Client: The target is a bacterial ABM domain-containing protein: MRIIRVSYTVQQDYVDTNKRNIEKVMNDLRELNHPGMKYASFLEPDGKTFMHFAMYPDEQTLQILNNLPSFITFRKALKESMPEVPPKSVDLSLVASAYELWPGLKID

The starting nanobody, with each chain numbered sequentially, is: QVQLQESGGGLVQAGGSLRLSCAASGSIAGFKFITWYRQAPGKQREWVATMFGNGVVVYASSVEGRFTLSRDNAKNTVYLQMNSLKPEDTAVYYCNLIQRGVQYWGQGTQVTVSS

Backbone model:
């Protein structure tokens, strides 16, 4: 199980571009429809700080995202945009869940 | 509209090999995703491997190093080479293609691995 939170702050003039790039990634993930992929992007009240939250049942599910061409393009474009606060990735440990995250999989 | 047909399944002893084919009725040169899934009786469908449009392949941990996904664009055919087969690889194998926003499925081919 891999659980990852990423936070970063973009320049104001990059906000709409970042949203469009995220939508391309999400469209590709919806089309792929991998059963273990749980990935969402959120915007903080300042309108320019993004938080991405992802849960993967295994490392191989994470590698799908890392090799997705739209995700590679998104990450490169974000780096080139010179974000006000660079992306910071945090690995999380599951404490508890009120519901089954992946039906038919064990939760440790 | 593309139709997919899997073939190459059968009965094989543990340690043996099979090569599955997924023949498409049209061009696959512009594919976005090519995916193999498998489903054993009484179990949920399991993701096996995905090829992306740039040719990179990601495999499930259960098959990595034993299975190889490839394609032949001239024949519009996708292959799954399965080596070092185990009884737990017994399943119906399904080919899936995403192309131009449309999803296509084959009917599946049975693979049975005896101990």
């Amino acid at each position: 199980m891999r659980i990852i939170r990423v936070s970063y702050t973009v320049q104001q003039d990059y906000v709409d571009t970042n949203k469009r790039n995220i939508e391309k990634v999400m469209n590709d993930l919806r089309e792929l429809n991998h059963p273990g992929m749980k990935y969402a992007s959120f915007l903080e009240p300042d309108g320019k700080t993004f938080m991405h939250f992802a849960m993967y049942p295994d490392e191989q599910t994470l590698q799908i995202l890392n090799n997705l061409p739209s995700f590679i393009t998104f990450r490169k474009a974000l780096k080139e945009s010179m974000p006000e606060v660079p992306p910071k990735s945090v690995d999380l440990s599951l404490v508890a869940s009120a519901y089954e995250l992946w039906p038919g999989l064990k939760i440790d | 509209q593309v139709q997919l047909q899997e073939s190459g399944g059968g009965l094989v002893q543990a340690g043996g090999s099979l090569r599955l084919s997924c023949a498409a009725s049209g061009s696959i040169a512009g594919f976005k995703f090519i995916t193999w899934y498998r489903q054993a009786p009484g179990k949920q469908r399991e993701w096996v491997a995905t090829m992306f449009g740039n040719g990179v392949v990601v495999y499930a941990s259960s098959v990595e190093g034993r299975f190889t996904l490839s394609r032949d664009n001239a024949k519009n055919t996708v292959y799954l080479q399965m080596n070092s087969l185990k009884p737990e690889d017994t399943a119906v194998y399904y080919c899936n293609l995403i192309q131009r926003g449309v999803q296509y499925w084959g009917q599946g081919t049975q693979v049975t691995v005896s101990s």

Consultant: Every gain, loss or unchanged result I describe is a computational estimate, as is every structure.

Client: What does Lys32→Leu/Phe52→Ala do to the nanobody?

Consultant: It ranks far lower, with no reliable binding pose. In the parent, Lys32 in CDR1 forms salt bridges with the target's Asp28 and Glu31, while Phe52 in CDR2 rests against its Ile64, Asn67, Leu68 and Pro69. Leucine cannot pair with acids and alanine offers little surface, so either substitution could be responsible.

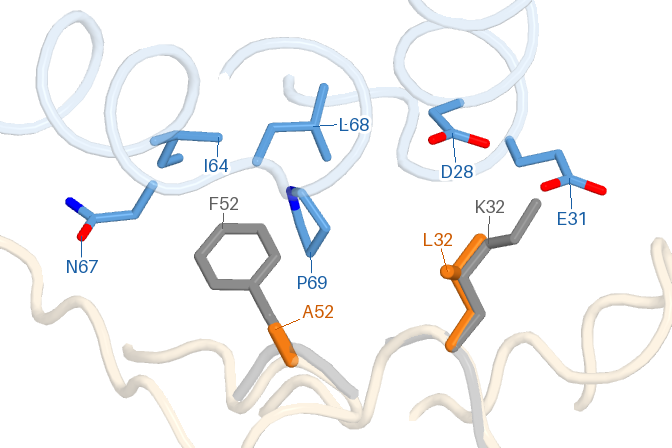
Lys32→Leu/Phe52→Ala overlaid on the parent's pose near target Asp28, Glu31 and Asn67, with old side chains gray, new ones orange and target residues blue. In every panel, a dashed line is a polar contact in that particular model; the text follows the consensus of the predictions, so the two can differ.

Client: And Lys32→His/Phe52→Lys/Val56→Leu/Ile98→Arg?

Consultant: Predicted affinity is far lower, and the placement is uncertain. Mostly uncharged histidine probably replaces Lys32 poorly, and Lys52 brings charge to a largely nonpolar patch. The mutant also alters Val56, which lies against the target's Asn67, and Ile98 in CDR3, against its Glu31.

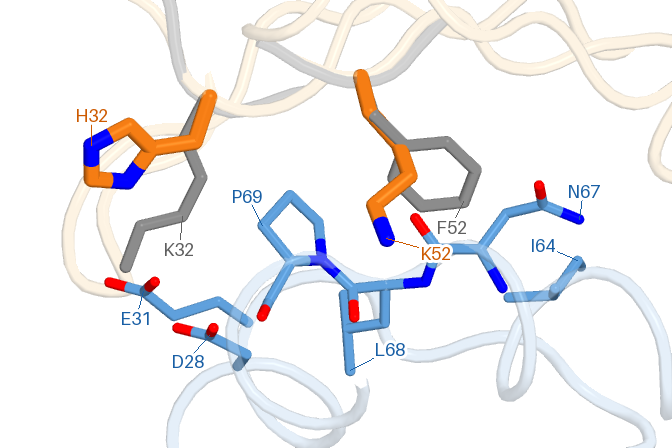
Phe52→Lys and Lys32→His on the parent's pose, with target Asp28, Glu31, Ile64 and Asn67.

Client: How does Thr50→Asn/Asn54→Ser/Val58→Leu/Ile98→Ala fare?

Consultant: It is a large predicted loss, without a dependable pose. The parent's Thr50 and Asn54 only graze the target, whereas Val58 meets its Gln63, Ile64 and Asn67. Alanine at 98 may be too short to cover the target's Glu31, but the effects cannot be separated.

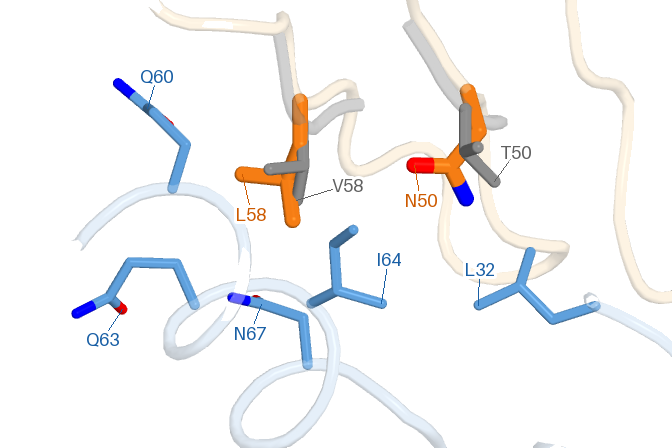
Val58→Leu and Thr50→Asn, with target Leu32, Gln63 and Ile64.

Client: What about Tyr59→Leu/Gly101→Val?

Consultant: The predicted effect is strongly negative, and no clear pose emerges. Tyr59 only brushes the target's Gln60, and Gly101 its Glu31, so contacts explain little. Valine might restrict a CDR3 shape that glycine allows.

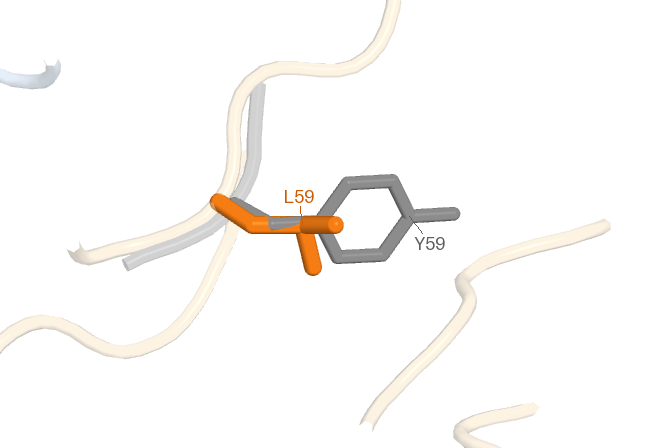
Tyr59→Leu, with no target residue near enough to draw.

Client: Suppose we take Phe33→Leu/Phe52→Leu.

Consultant: That ranks far below the parent and cannot be placed reliably. Phe33 in CDR1 normally lies across the target's Asp28, Leu32 and Leu68. Both positions stay hydrophobic but lose a broad ring, and either change might matter.

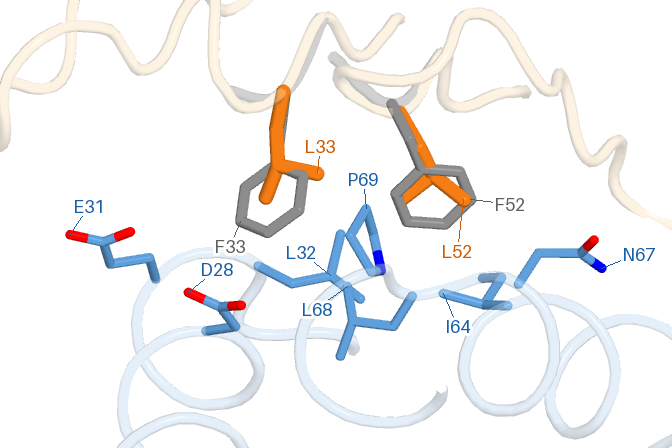
Phe33→Leu/Phe52→Leu, with target Leu32, Ile64 and Leu68.

Client: What happens with Thr50→Lys/Phe52→Asp?

Consultant: Predicted affinity drops sharply, leaving no credible pose. Thr50 sits near the target's Leu32, and Phe52 against its Ile64 and Leu68. Such nonpolar neighbors would offer little compensation for stripping water from charged groups.

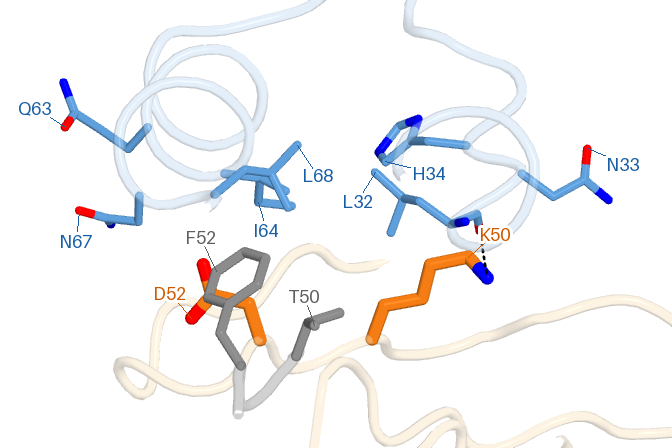
Thr50→Lys/Phe52→Asp, with target Leu32, Ile64 and Leu68.

Client: And Lys32→Asn/Ile98→Arg?

Consultant: This mutant ranks much lower, its pose unresolved. Asparagine gives up Lys32's salt bridges. Arginine at 98 could in principle pair with the target's Glu31, but moving the positive charge there evidently does not rescue the design.

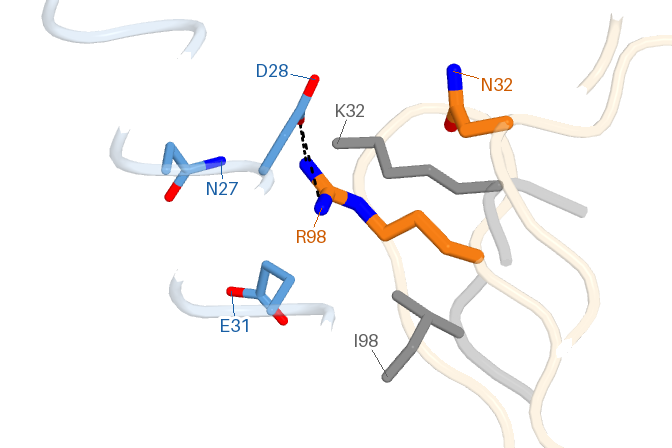
Lys32→Asn/Ile98→Arg, with target Asp28 and Glu31.

Client: How about Phe52→Ile/Val58→Ser?

Consultant: A large predicted loss, with no trustworthy arrangement. Both original side chains lean on the target helix carrying Ile64 and Asn67. A smaller, branched residue at 52 and a polar one at 58 probably thin that packing.

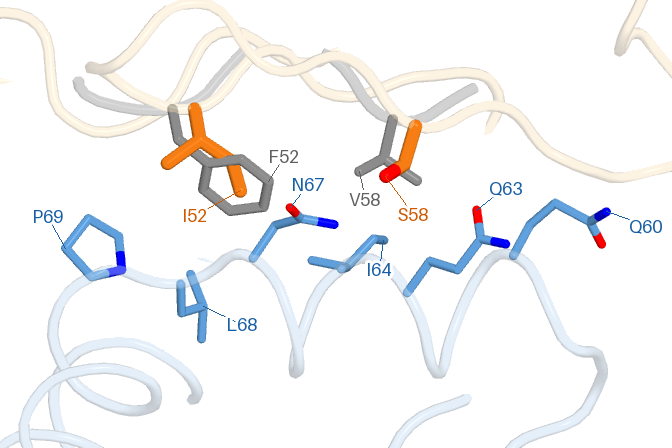
Phe52→Ile/Val58→Ser, with target Gln63, Ile64 and Asn67.

Client: Where does Phe33→Leu/Tyr59→Trp land?

Consultant: It ranks far lower and has no settled pose. Tyr59 has little contact to lose, so suspicion falls on removing Phe33's ring from the target's Leu32 and Leu68, although bulky tryptophan could cause its own trouble.

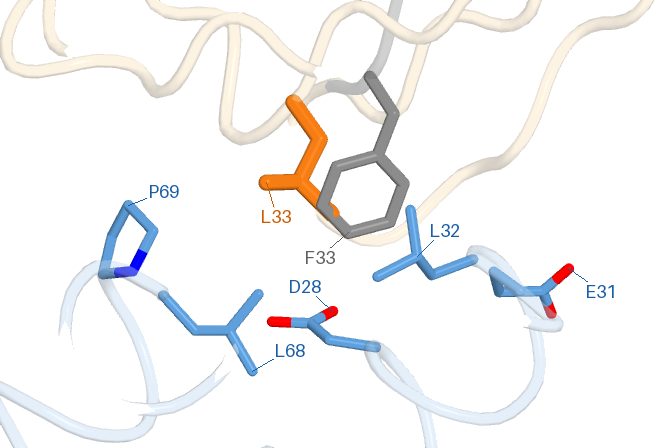
Phe33→Leu, with target Asp28, Leu32 and Leu68.

Client: What does Phe52→Leu/Gln103→Asn give?

Consultant: A predicted gain, and it becomes the parent. Leu52 keeps only the ring's contact with the target's Asn67, and Asn103 in CDR3 loses glutamine's faint touch on its Glu31. However, the binder's Asn54 now hydrogen-bonds to the target's Asn67 backbone and meets its Pro69, while Val58 trades Asn67 for Gln60. CDR2 may be seating better, though neither substitution is isolated. Since Leu52 is tolerated here, Phe33→Leu looks the likelier problem in their earlier pairing.

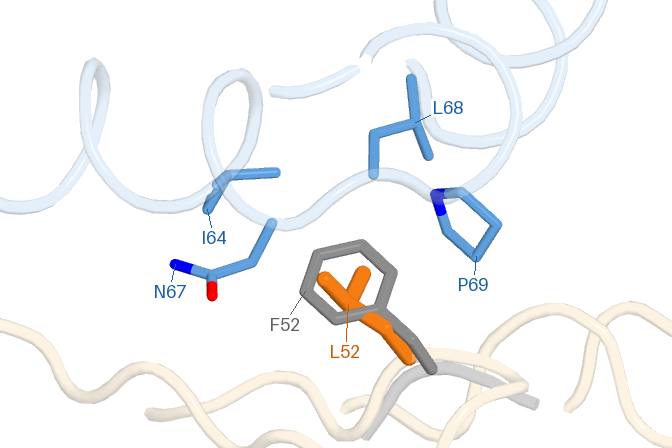
Phe52→Leu, with target Ile64, Asn67, Leu68 and Pro69.

Client: From that parent, what about Lys32→Asn/Thr35→Asn/Asn54→Asp/Val56→Thr?

Consultant: Predicted affinity is much lower. Asn32 loses the salt bridges, Asp54 loses its hold on the target's Asn67 and Pro69, and Thr56 only skims Asn67. Position 35 stays marginal, near the target's Leu32. The binder's Phe33 and Trp47 also slip off the target's Asp28 and Gln60 respectively, suggesting a general loosening.

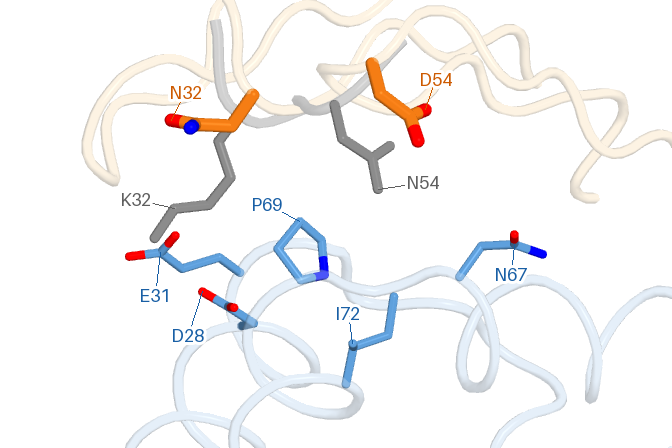
Lys32→Asn and Asn54→Asp, with target Asp28, Glu31, Asn67 and Pro69.

Client: And Lys32→Arg/Phe33→Trp?

Consultant: The predicted effect is heavily negative, with no convincing pose. Positive charge and aromatic character both survive, so the larger side chains may simply fit poorly around the target's Asp28, Glu31 and Leu32.

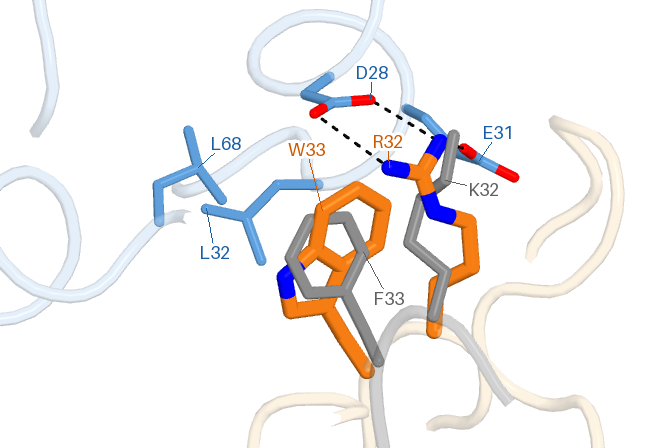
Lys32→Arg/Phe33→Trp, with target Asp28, Glu31 and Leu32.

Client: How does Phe33→Leu/Ile98→Glu compare?

Consultant: It ranks far lower, and its position on the target is uncertain. Besides removing the ring again, it puts an acid where Ile98 meets the target's Glu31, which would be expected to repel it.

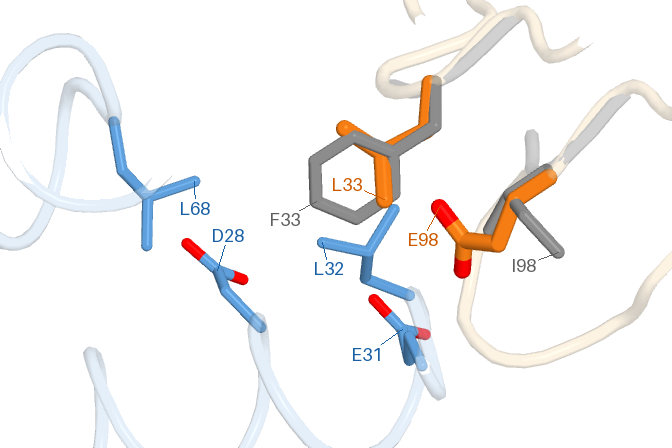
Phe33→Leu/Ile98→Glu on the parent's pose, with target Glu31, Leu32 and Leu68.

Client: What about Gly53→Ser/Ile98→Val?

Consultant: Predicted affinity is higher, so both substitutions carry forward. Ser53 lightly touches the target's Pro69, where glycine made no steady contact. Val98 still rests on the target's Glu31, and the binder's Asn103 gains a hydrogen bond to that residue's backbone. Perhaps the shorter valine lets CDR3 settle closer, but serine may contribute too.

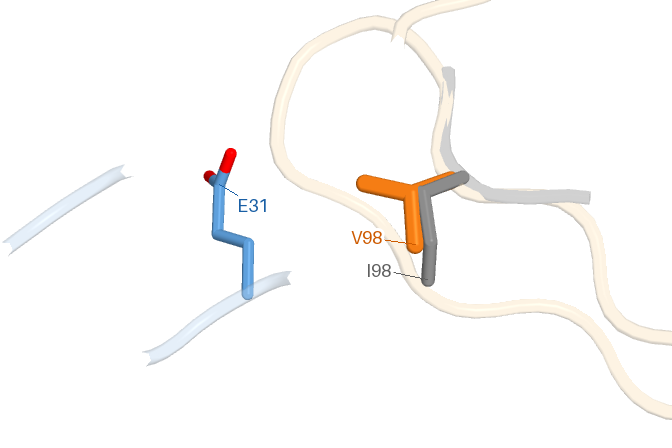
Ile98→Val, with target Glu31.

Client: And Thr50→Lys/Gly101→Val?

Consultant: A steep predicted loss, with no reliable pose. The parent's residues only graze the target's Leu32 and Glu31 respectively, so crowding or loop strain seems likelier than lost contact. Both substitutions appear in earlier losses, though never alone.

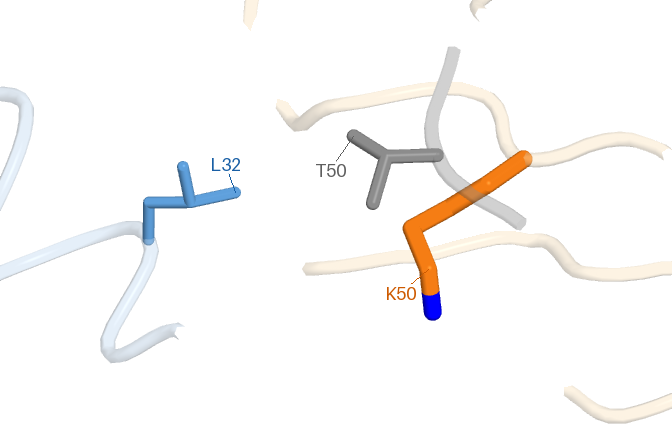
Thr50→Lys, with target Leu32.

Client: What does Asn54→Asp/Val98→Ile do?

Consultant: It ranks lower. Asp54 loses the contact with the target's Pro69 and the hydrogen bond to its Asn67 backbone, plausibly because aspartate cannot donate one. Ile98 still meets the target's Glu31, but the binder's Asn103 and Phe33 lose their contacts there, and Trp47 leaves the target's Gln60. That fits a preference for valine without proving it.

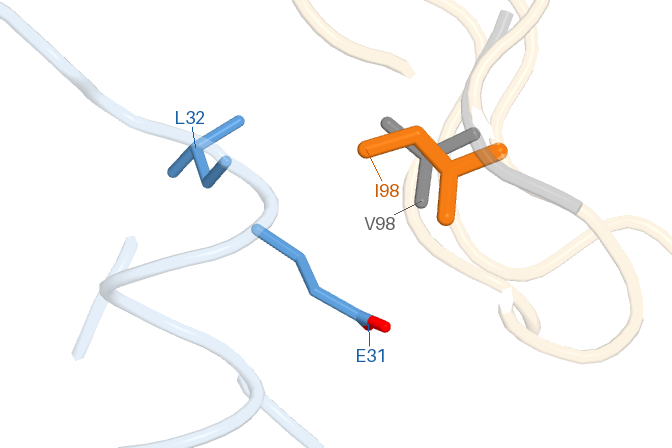
Val98→Ile, with target Glu31 and Leu32.

Client: How does Thr50→Ser/Asn54→Thr/Val57→Ile/Val58→Leu fare?

Consultant: The predicted effect is positive, making this the parent. The substituted positions explain little: Ser50 still grazes the target's Leu32, Thr54 gives up the hydrogen bond and only brushes its Pro69, Ile57 makes no steady contact, and Leu58 keeps its Gln63 and Ile64 but drops Gln60.

The new contacts come from the framework. Tyr37 hydrogen-bonds to the target's Asn33 backbone and takes over from Trp47 against its Pro35, while Glu46 reaches its Leu105. Lys32 packs less against the target's Asp28 but keeps its salt bridges. I infer a small shift of the whole nanobody.

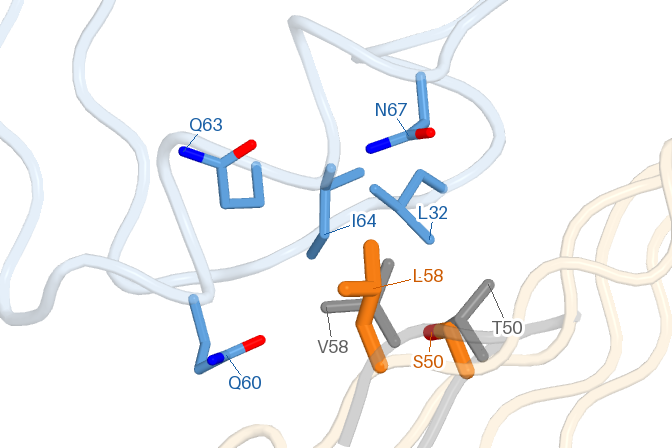
Val58→Leu and Thr50→Ser, with target Leu32, Gln63 and Ile64.

Client: What about Thr35→Tyr/Asn96→Glu?

Consultant: Predicted affinity falls a long way, and no pose is dependable. Thr35 is just within reach of the target's Leu32, and Asn96 has no steady contact. Tyrosine may crowd the interface, while glutamate adds negative charge near an acidic surface.

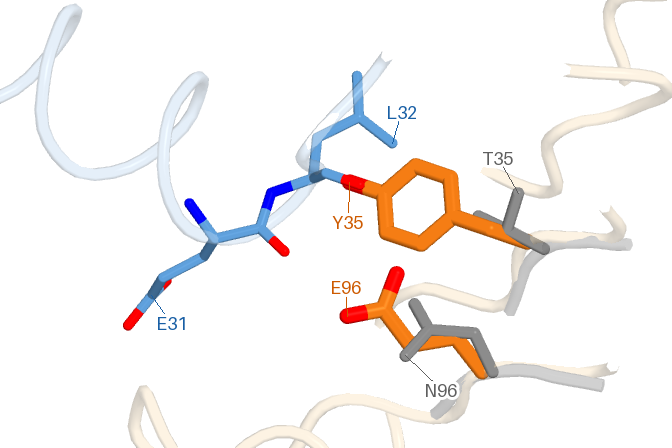
Thr35→Tyr/Asn96→Glu on the parent's pose, with target Glu31 and Leu32.

Client: And Leu52→Phe/Thr54→Gly/Leu58→Val/Asn103→Gln?

Consultant: It ranks far lower. Phe52 regains the target's Ile64 and Leu68, but Gly54 loses touch and Val58 keeps only Ile64. Gln103 retains the backbone hydrogen bond to the target's Glu31, so that bond does not require asparagine. The binder's Gln44 and Ser61 gain contacts with the target's Pro103 and Gln60, yet Tyr37 and Glu46 lose theirs. More packing at 52 apparently does not make up for the losses.

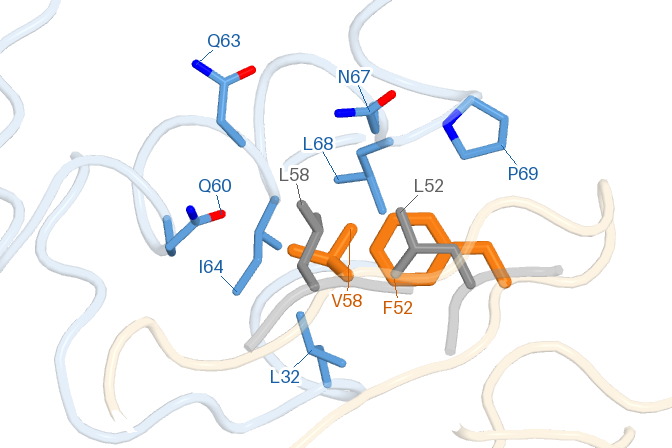
Leu52→Phe and Leu58→Val, with target Gln63, Ile64, Asn67 and Leu68.

Client: Which design is best overall?

Consultant: The one carrying Thr50→Ser/Phe52→Leu/Gly53→Ser/Asn54→Thr/Val57→Ile/Val58→Leu/Ile98→Val/Gln103→Asn. It ranks far higher than the start, with a confidently modelled interface: QVQLQESGGGLVQAGGSLRLSCAASGSIAGFKFITWYRQAPGKQREWVASMLSTGVILYASSVEGRFTLSRDNAKNTVYLQMNSLKPEDTAVYYCNLVQRGVNYWGQGTQVTVSS

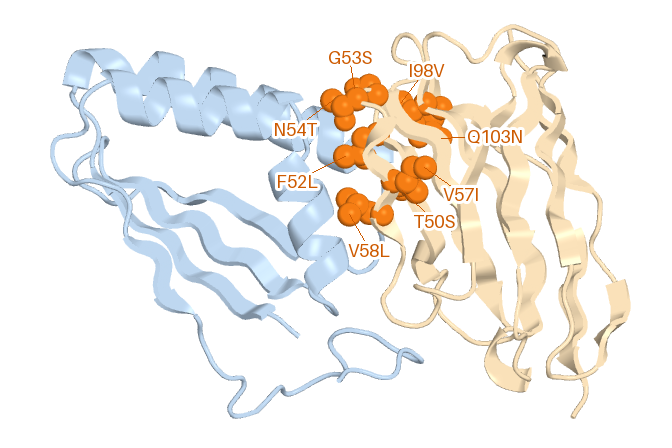
The final complex, with the target pale blue, the binder pale orange and side chains that differ from the start as orange spheres.

Client: So what does this target want from a binder?

Consultant: The predictions favor lysine at 32 against the target's acidic Asp28 and Glu31, and phenylalanine at 33 over its Leu32 and Leu68. Every mutant altering either ranks far lower. Beside the target's Glu31, they favor a compact hydrophobic residue at 98 and an amide at 103 that reaches its backbone.

Along the target's Gln63, Ile64 and Asn67, they favor medium aliphatic side chains: Leu52, Val56 and Leu58. Small, neutral residues suit 50, 53 and 54.

The framework carries part of the modelled interface too. Tyr37 hydrogen-bonds to the target's Leu32 and Asn33 backbone, Trp47 covers its His34, Gln60 and Ile64, and Glu46 meets its Leu105. The binder's Ser61 and Glu64 hydrogen-bond to the target's Asp58 and Gln60 respectively.

The predictions disfavor charge at 50, 52, 96 or 98, aspartate at 54, bulk at 35 or 101, and replacing Tyr59. Because substitutions always come in groups, these are preferences inferred from combinations, and real binding remains unknown.